# Fitting an antibody Fv to acyl carrier protein

The starting design is an antibody Fv set against the acidic surface of acyl carrier protein, which carries growing fatty acid chains during their synthesis. Every structure and binding outcome here is computed rather than measured.

Target: MSIEERVKKIIVEQLGVKEEDVKPEASFVEDLGADSLDTVELVMALEEEFDIEIPDEEAEKITTVQSAIDYVQNNQ

Starting design: VH: QVQLQQSGAELVKPGASVKISCKASGYTSKFDVINWVKQRPGKGLEWIGQILPDVGVTNYNGKFKGKATLTADKSSSTAYMQFSSLTSEDSAVYFCARPGPGERKFFAYWGQGTTLTVSS VL: DIQMTQTTSSLSASLGDRVSISCRASQDVKEFLNWYQQKPDGTVKLLIHYATNLHSGVPSRFSGSGFGTDYSLTITNLEQEDIATYFCQQKFGEIWTFGAGTKLEIK

Here is the predicted structure of the unmutated complex.
Amino acid sequence: MSIEERVKKIIVEQLGVKEEDVKPEASFVEDLGADSLDTVELVMALEEEFDIEIPDEEAEKITTVQSAIDYVQNNQ
Amino acid sequence: QVQLQQSGAELVKPGASVKISCKASGYTSKFDVINWVKQRPGKGLEWIGQILPDVGVTNYNGKFKGKATLTADKSSSTAYMQFSSLTSEDSAVYFCARPGPGERKFFAYWGQGTTLTVSS
Amino acid sequence: DIQMTQTTSSLSASLGDRVSISCRASQDVKEFLNWYQQKPDGTVKLLIHYATNLHSGVPSRFSGSGFGTDYSLTITNLEQEDIATYFCQQKFGEIWTFGAGTKLEIK
């Protein structure tokens, strides 16, 4: 699976949303209804799946589907 | 079958503290997010907060910050809610509840409720 | 906070009837709206999630509808076991909020 497909799968699972709603521009909070625990768990799931470490400052910038994809692609 | 088993009814005096437990059992050993809900007699339901036991992260309804403290023991699959400085306004039935596996936006499983009575 | 309003506090109907229970959100909750049943003994069960999705094991005579700020739970062919209080709940905002509930009685 591509990085994009793997990231989208994690977002669907962690936020409990439909795959069709996970669009590149979608905001986790404003569009997908994520709360503060969801965002913590999402970051942790990305770290585990891709074997990366996401500093808190960078995690705060991961607010949309595309930003999550971009971060993972740029930090492999 | 997934079950959330809560501790028994409590009768306490104003100013006291109480700790209510919620033990998860059933289909898996994964101890996922636990939510707590308050129901006063003849009133609706109020969400108190939630805990993610694996990392101890909590999120509280602001109305309950400083009143309720959520903790969990992963080894026993038990979540706890502790109240301090109890008043008659805290008399209610308290539920623990959680989503099912891979679910985040609804409570598929509910405990049986714990009745707390604060009486002078 | 997103407020959930159930304007009907109690409802009386006959066996076999069709009833609808309304729920209004103070803002668009993007269909992150659930329905719960609380039996007289206090037990709570999930009926509907995501506005329209019937939860596993729930009879098909229960259905949900709505979008935006206006949602409904419909029960057809009422049975004695449907005596309960019904709560809507949203999970779009940071905190979970519930309606005040609608008590269903069968005469």

Numbering runs sequentially along each chain. Heavy-chain CDR-H2 lies along a target helix, with Q50, L52, V57 and N59 around its L37, and V55 against its M44. In CDR-H3, R104 pairs with target E41, while K105 hydrogen-bonds to the backbone of target L32 and G33. Light-chain CDR-L3 covers the target from E30 to S36, with K91 forming a salt bridge to target D35.

Each trial is compared with the parent sequence, meaning the best design so far.

## 1. Light-chain E94P

Consider light-chain E94P. Relative to the parent sequence, predicted affinity is lowered. The CDR-L3 glutamate rests against target D35 and hydrogen-bonds to both the side chain and backbone of S36. Proline only grazes D35, and its ring cannot replace those bonds, which probably explains the loss.

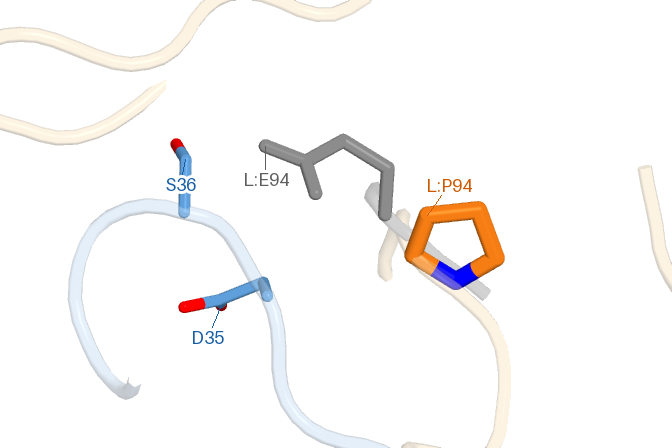
Light-chain E94P beside target D35 and S36, with the old side chain gray, the new one orange and target residues blue. These views use one predicted model apiece and draw its polar contacts as dashes; the text counts only contacts that most of the models share.

## 2. Heavy-chain N59Y, light-chain F32L and F92P

For heavy-chain N59Y with light-chain F32L and F92P, the model expects binding to fall sharply. In the parent, N59 touches target L37, F32 covers V17 and L32, and F92 lies over E30 and G33. The variant has no reliable placement. Removing both light-chain aromatic rings may be costly, but the substitutions cannot be judged separately.

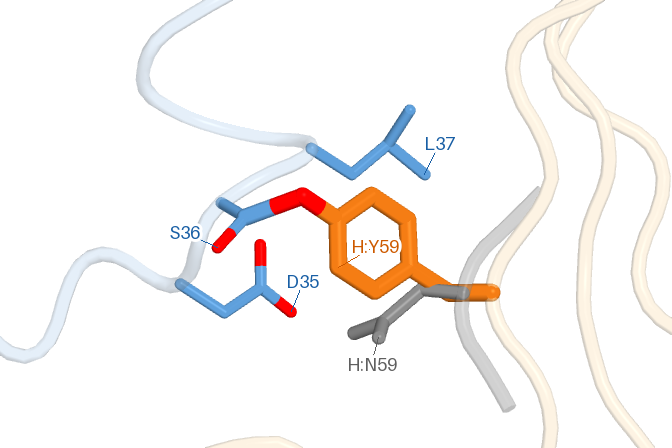
Heavy-chain N59Y near target D35, S36 and L37.

## 3. Heavy-chain V33I, light-chain F92Y and E94Y

The variant combining heavy-chain V33I with light-chain F92Y and E94Y should bind far less tightly than the parent. V33 sits at the edge of target L37, and the other two positions face the stretch from E30 to S36. All three side chains grow, so crowding is possible, but the docking is too uncertain to tell.

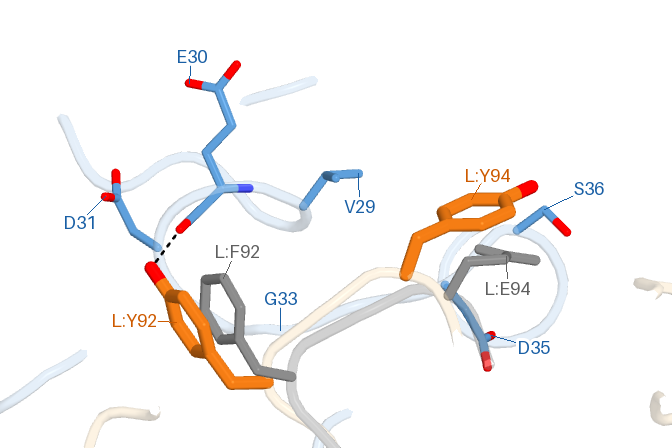
Light-chain F92Y and E94Y near target E30, G33, D35 and S36.

## 4. Heavy-chain K105R

Consider heavy-chain K105R. Predicted affinity is raised, and this becomes the parent sequence. Arginine keeps lysine's hydrogen bonds to the backbone of target L32 and G33 and adds the backbone of L15. Its broad guanidinium group probably suits this cluster of carbonyls. The gain comes even though light-chain K30 loses a salt bridge to target D31.

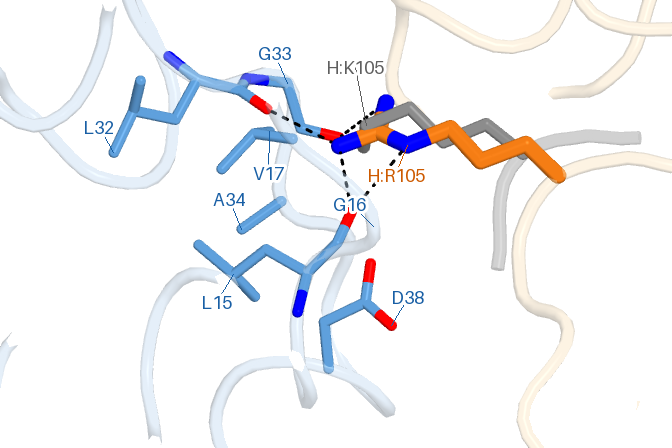
Heavy-chain K105R among target L15, L32 and G33.

## 5. Light-chain K30Y, Y50E and E94Y

For light-chain K30Y, Y50E and E94Y together, the model expects binding to fall. Position 30 loses its faint contact with target D31. In CDR-L2, Y50 lies against target K18 and hydrogen-bonds to it; glutamate makes no lasting contact, despite its complementary charge. Y94 touches target V29, D35 and S36 and bonds to the S36 backbone. Losing the grip on K18 is a plausible cause, though it is not isolated.

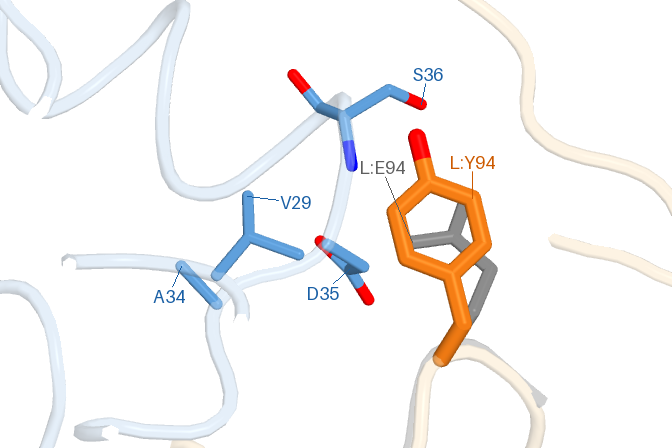
Light-chain E94Y near target V29, D35 and S36.

## 6. Heavy-chain R105K, light-chain Y50E and F92L

The variant with heavy-chain R105K and light-chain Y50E and F92L should bind much less tightly than the parent. E50 again misses target K18, and L92 only skims V29 and G33, where phenylalanine covered D31 and G33. Both replace a broad ring with a smaller group, which may contribute. Lysine here reaches the same backbone partners as arginine, so arginine's earlier advantage may lie in bond geometry rather than reach.

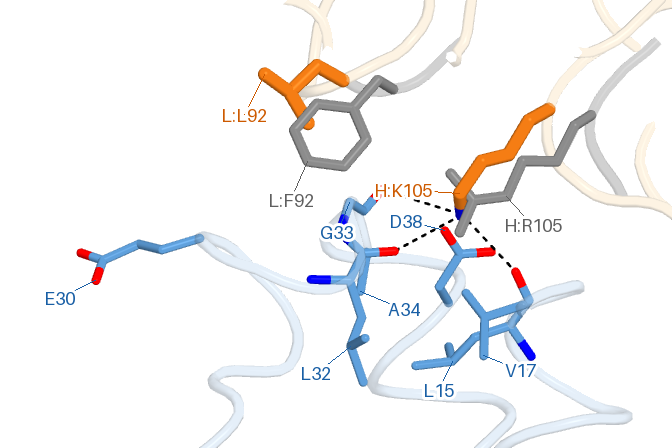
Heavy-chain R105K and light-chain F92L near target L15, E30, L32 and G33.

## 7. Heavy-chain R105Q

Consider heavy-chain R105Q. Predicted affinity drops below the parent's. Glutamine keeps the bond to the target L15 backbone and finds D38, but releases L32 and G33. Neighbouring heavy-chain R104 also loses its hold on target L15 and the Q14 backbone. A shorter, neutral side chain seems less able to bridge the two target segments.

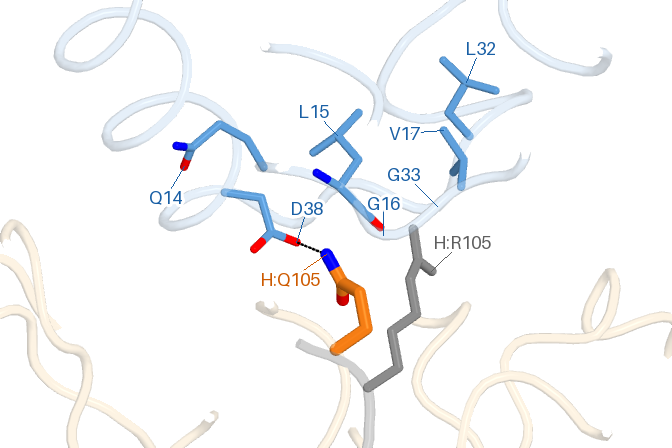
Heavy-chain R105Q near target L15, L32, G33 and D38.

## 8. Heavy-chain D32G and R104I, light-chain Y50V

For heavy-chain D32G and R104I with light-chain Y50V, the model expects binding to fall steeply. Glycine removes a negative charge near target E41, which might ease repulsion. However, isoleucine cannot supply R104's hydrogen bonds to target Q14, nor valine Y50's bond to K18. With no dependable model of the complex, their individual effects remain unknown.

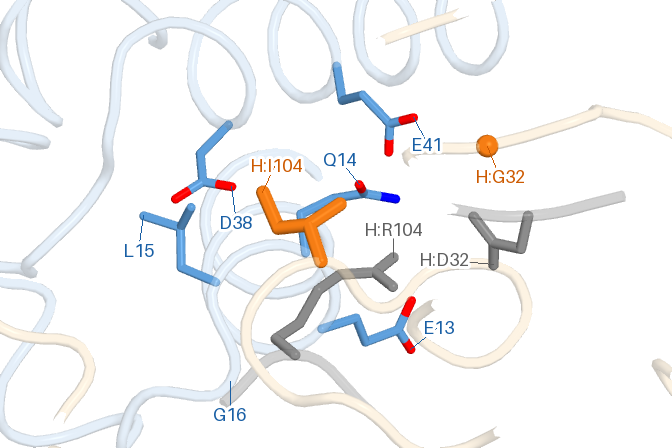
Heavy-chain R104I and D32G near target Q14, L15 and E41.

## 9. Heavy-chain Q50R, R104L and R105I

The heavy-chain Q50R, R104L and R105I variant should bind far less tightly than the parent. It puts a charge beside hydrophobic target L37 and makes both CDR-H3 arginines aliphatic, removing the groups that bond to target Q14, L15, L32 and G33. Either mismatch could matter, but the model finds no convincing arrangement to inspect.

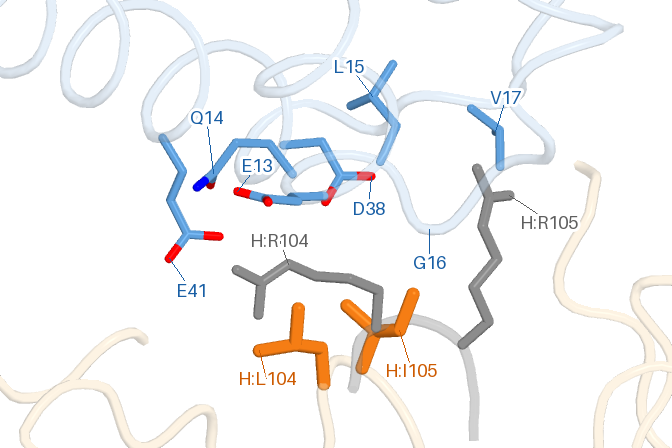
Heavy-chain R104L and R105I, laid onto the parent's pose, near target Q14, L15, D38 and E41.

## 10. Heavy-chain K30R

Consider heavy-chain K30R. Predicted affinity is essentially unchanged, and the parent is kept. This CDR-H1 lysine has no persistent target contact, and arginine merely brushes target E41 and M44. Exchanging one positive residue for another at the rim appears to add little.

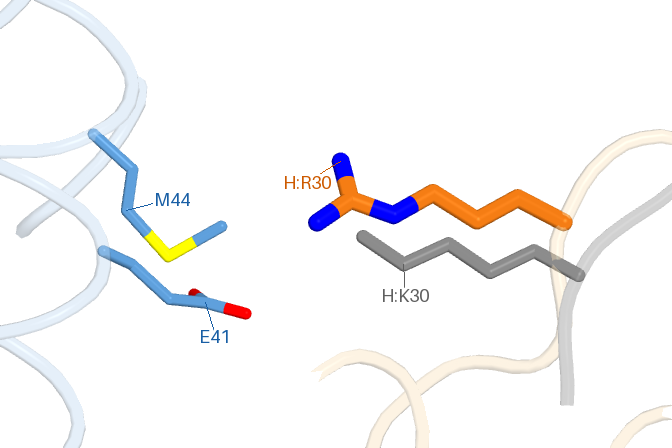
Heavy-chain K30R near target E41 and M44.

## 11. Heavy-chain N59M

For heavy-chain N59M, the model expects binding to hold, so the parent stays. Asparagine now rests against target S36, and methionine extends that contact to D35. A nonpolar side chain probably gains little from covering such polar residues.

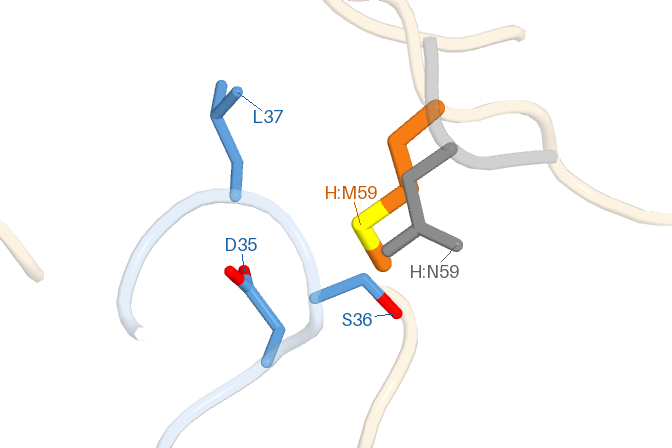
Heavy-chain N59M near target D35, S36 and L37.

## 12. Light-chain F92W

The light-chain F92W variant should bind more tightly than the parent, and it is carried forward. Phenylalanine covers target D31 and G33, and the larger indole also reaches L32. Next door, light-chain G93 gains a backbone-to-backbone hydrogen bond with target G33. Glycine leaves the target's main chain exposed, and a broad, flat ring may seat CDR-L3 more snugly against it.

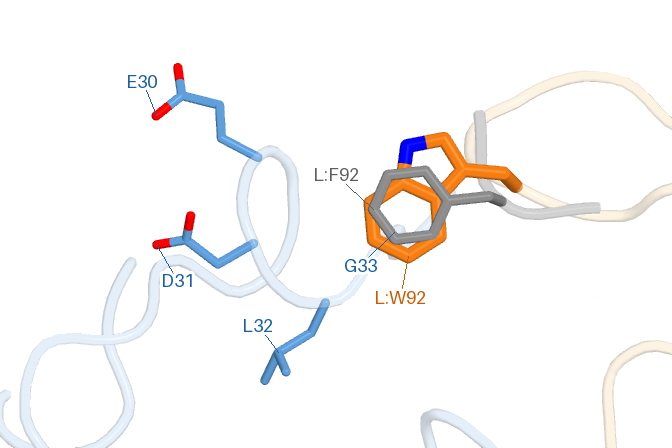
Light-chain F92W against target D31, L32 and G33.

## 13. Light-chain E94K

Consider light-chain E94K. Predicted affinity is greatly lowered. Lysine might seem a natural partner for target D35, yet it hardly contacts it. The hydrogen bonds to target S36 disappear, as does light-chain G93's bond to G33. S36 sits at the start of a helix, where free backbone amides favor an acceptor such as glutamate, and that preference may outweigh the nearby negative charge.

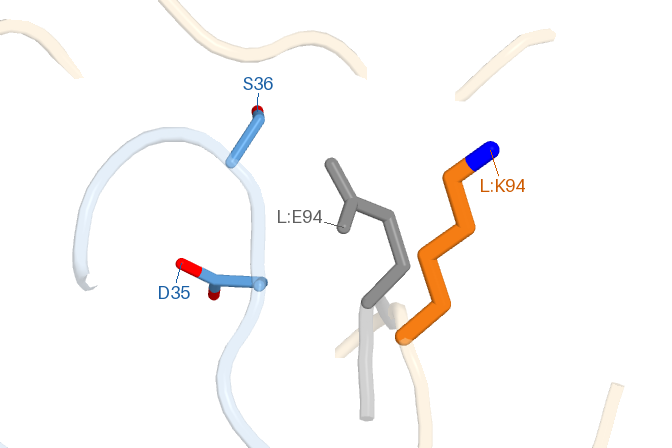
Light-chain E94K beside target D35 and S36.

## 14. Heavy-chain D54E and V55R, light-chain I95T

For heavy-chain D54E and V55R with light-chain I95T, the model expects binding to rise, and all three enter the parent sequence. The longer E54 reaches target M44, which aspartate did not. R55 keeps valine's contact with M44 and adds a salt bridge to E47, while heavy-chain F31 gains contact with target A45. Light-chain position 95 stays clear of the target. Better coverage of the helix is a likely explanation, but no single substitution can take the credit.

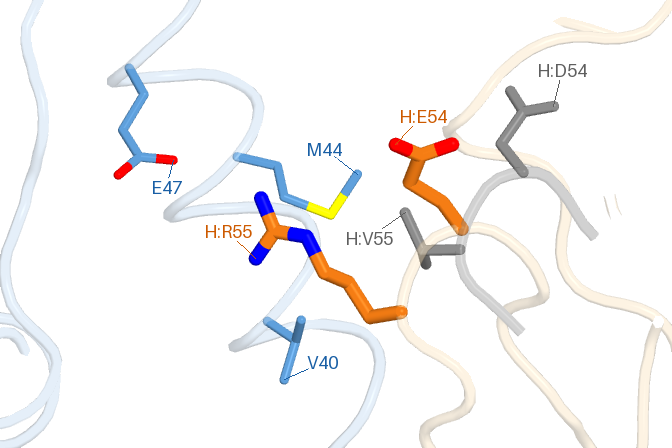
Heavy-chain V55R and D54E near target V40, M44 and E47.

## 15. Heavy-chain L52D

The heavy-chain L52D variant should bind less tightly than the parent. Leucine nestles against target L37, V40 and E41. Aspartate keeps only E41, setting like charges together, and heavy-chain F31 loses its contacts with target E41, M44 and A45. Repulsion and lost hydrophobic contact probably both contribute.

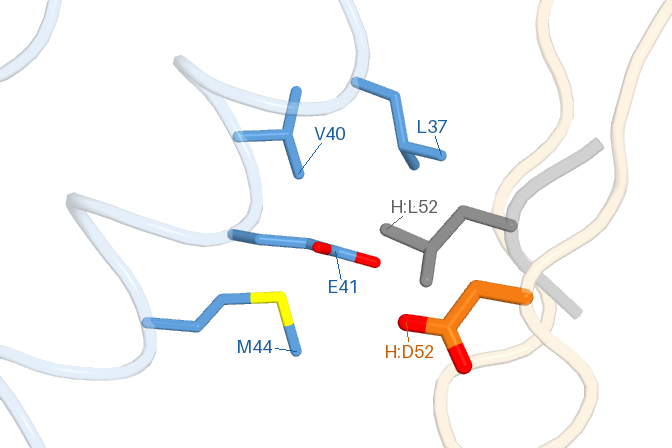
Heavy-chain L52D near target L37, V40 and E41.

## 16. Light-chain W92F

Consider light-chain W92F. Predicted affinity is sharply lowered. Phenylalanine still touches target D31, L32 and G33, so the local contacts do not explain the size of the drop. Farther away, heavy-chain F31 loses target E41 and A45, and heavy-chain E54 loses M44. Tryptophan may help position the whole Fv.

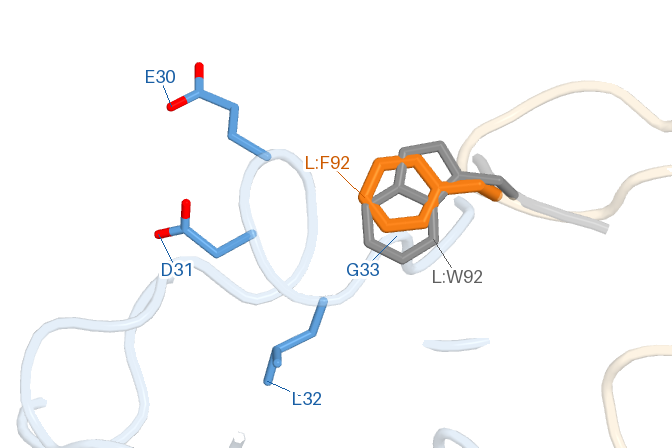
Light-chain W92F against target D31, L32 and G33.

## 17. Light-chain E94P

For light-chain E94P on the current parent, the model expects binding to fall. As in trial 1, proline scarcely reaches target D35 and gives up the bond to the S36 backbone. Light-chain G93's bond to target G33 also goes, as it did with lysine, suggesting that glutamate helps hold this part of CDR-L3 in place.

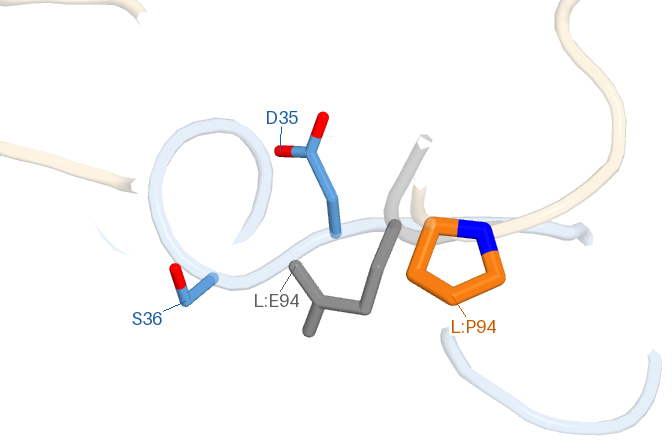
Light-chain E94P beside target D35 and S36.

## What this target wants

The best design comes from trial 14 and carries heavy-chain D54E, V55R and K105R with light-chain F92W and I95T. Its predicted binding is far better than the starting design's, and its interface is modelled with confidence.

Final design: VH: QVQLQQSGAELVKPGASVKISCKASGYTSKFDVINWVKQRPGKGLEWIGQILPERGVTNYNGKFKGKATLTADKSSSTAYMQFSSLTSEDSAVYFCARPGPGERRFFAYWGQGTTLTVSS VL: DIQMTQTTSSLSASLGDRVSISCRASQDVKEFLNWYQQKPDGTVKLLIHYATNLHSGVPSRFSGSGFGTDYSLTITNLEQEDIATYFCQQKWGETWTFGAGTKLEIK

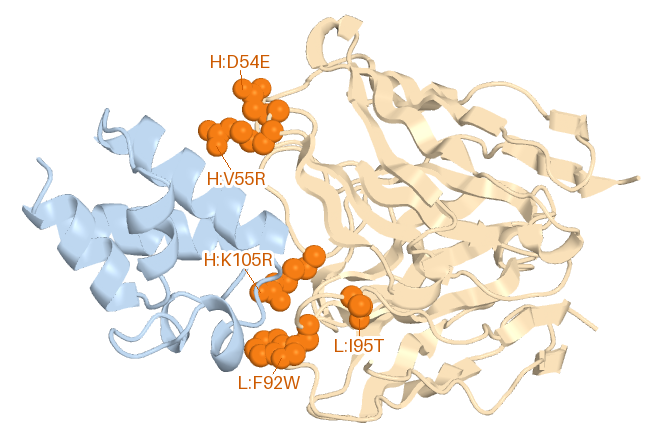
The whole final complex, with the target pale blue, the binder pale orange and side chains that differ from the start as orange spheres.

The predictions favor arginine at heavy-chain 105, bonding to the backbone of target L15, L32 and G33. In the light chain, they favor tryptophan at 92 over target D31 to G33, and a hydrogen-bond acceptor, glutamate, at 94 facing S36. These positions have the clearest support from single substitutions, along with hydrophobic heavy-chain L52 against target L37 and V40.

Along the helix, the favored design covers target M44 with heavy-chain F31, E54 and R55, and pairs heavy-chain R104, R55 and K30 with target E41, E47 and E48. It also keeps light-chain K91 against target D35, and aromatic light-chain F32 and Y50 along target G16 to K18. The individual contributions of these contacts are less certain.

The predictions disfavor aspartate at heavy-chain 52, glutamine at heavy-chain 105, a smaller ring at light-chain 92, and proline or lysine at light-chain 94. Although the target is acidic, positive charge appears useful only where the side chain can reach a partner without sacrificing a well-placed hydrogen bond.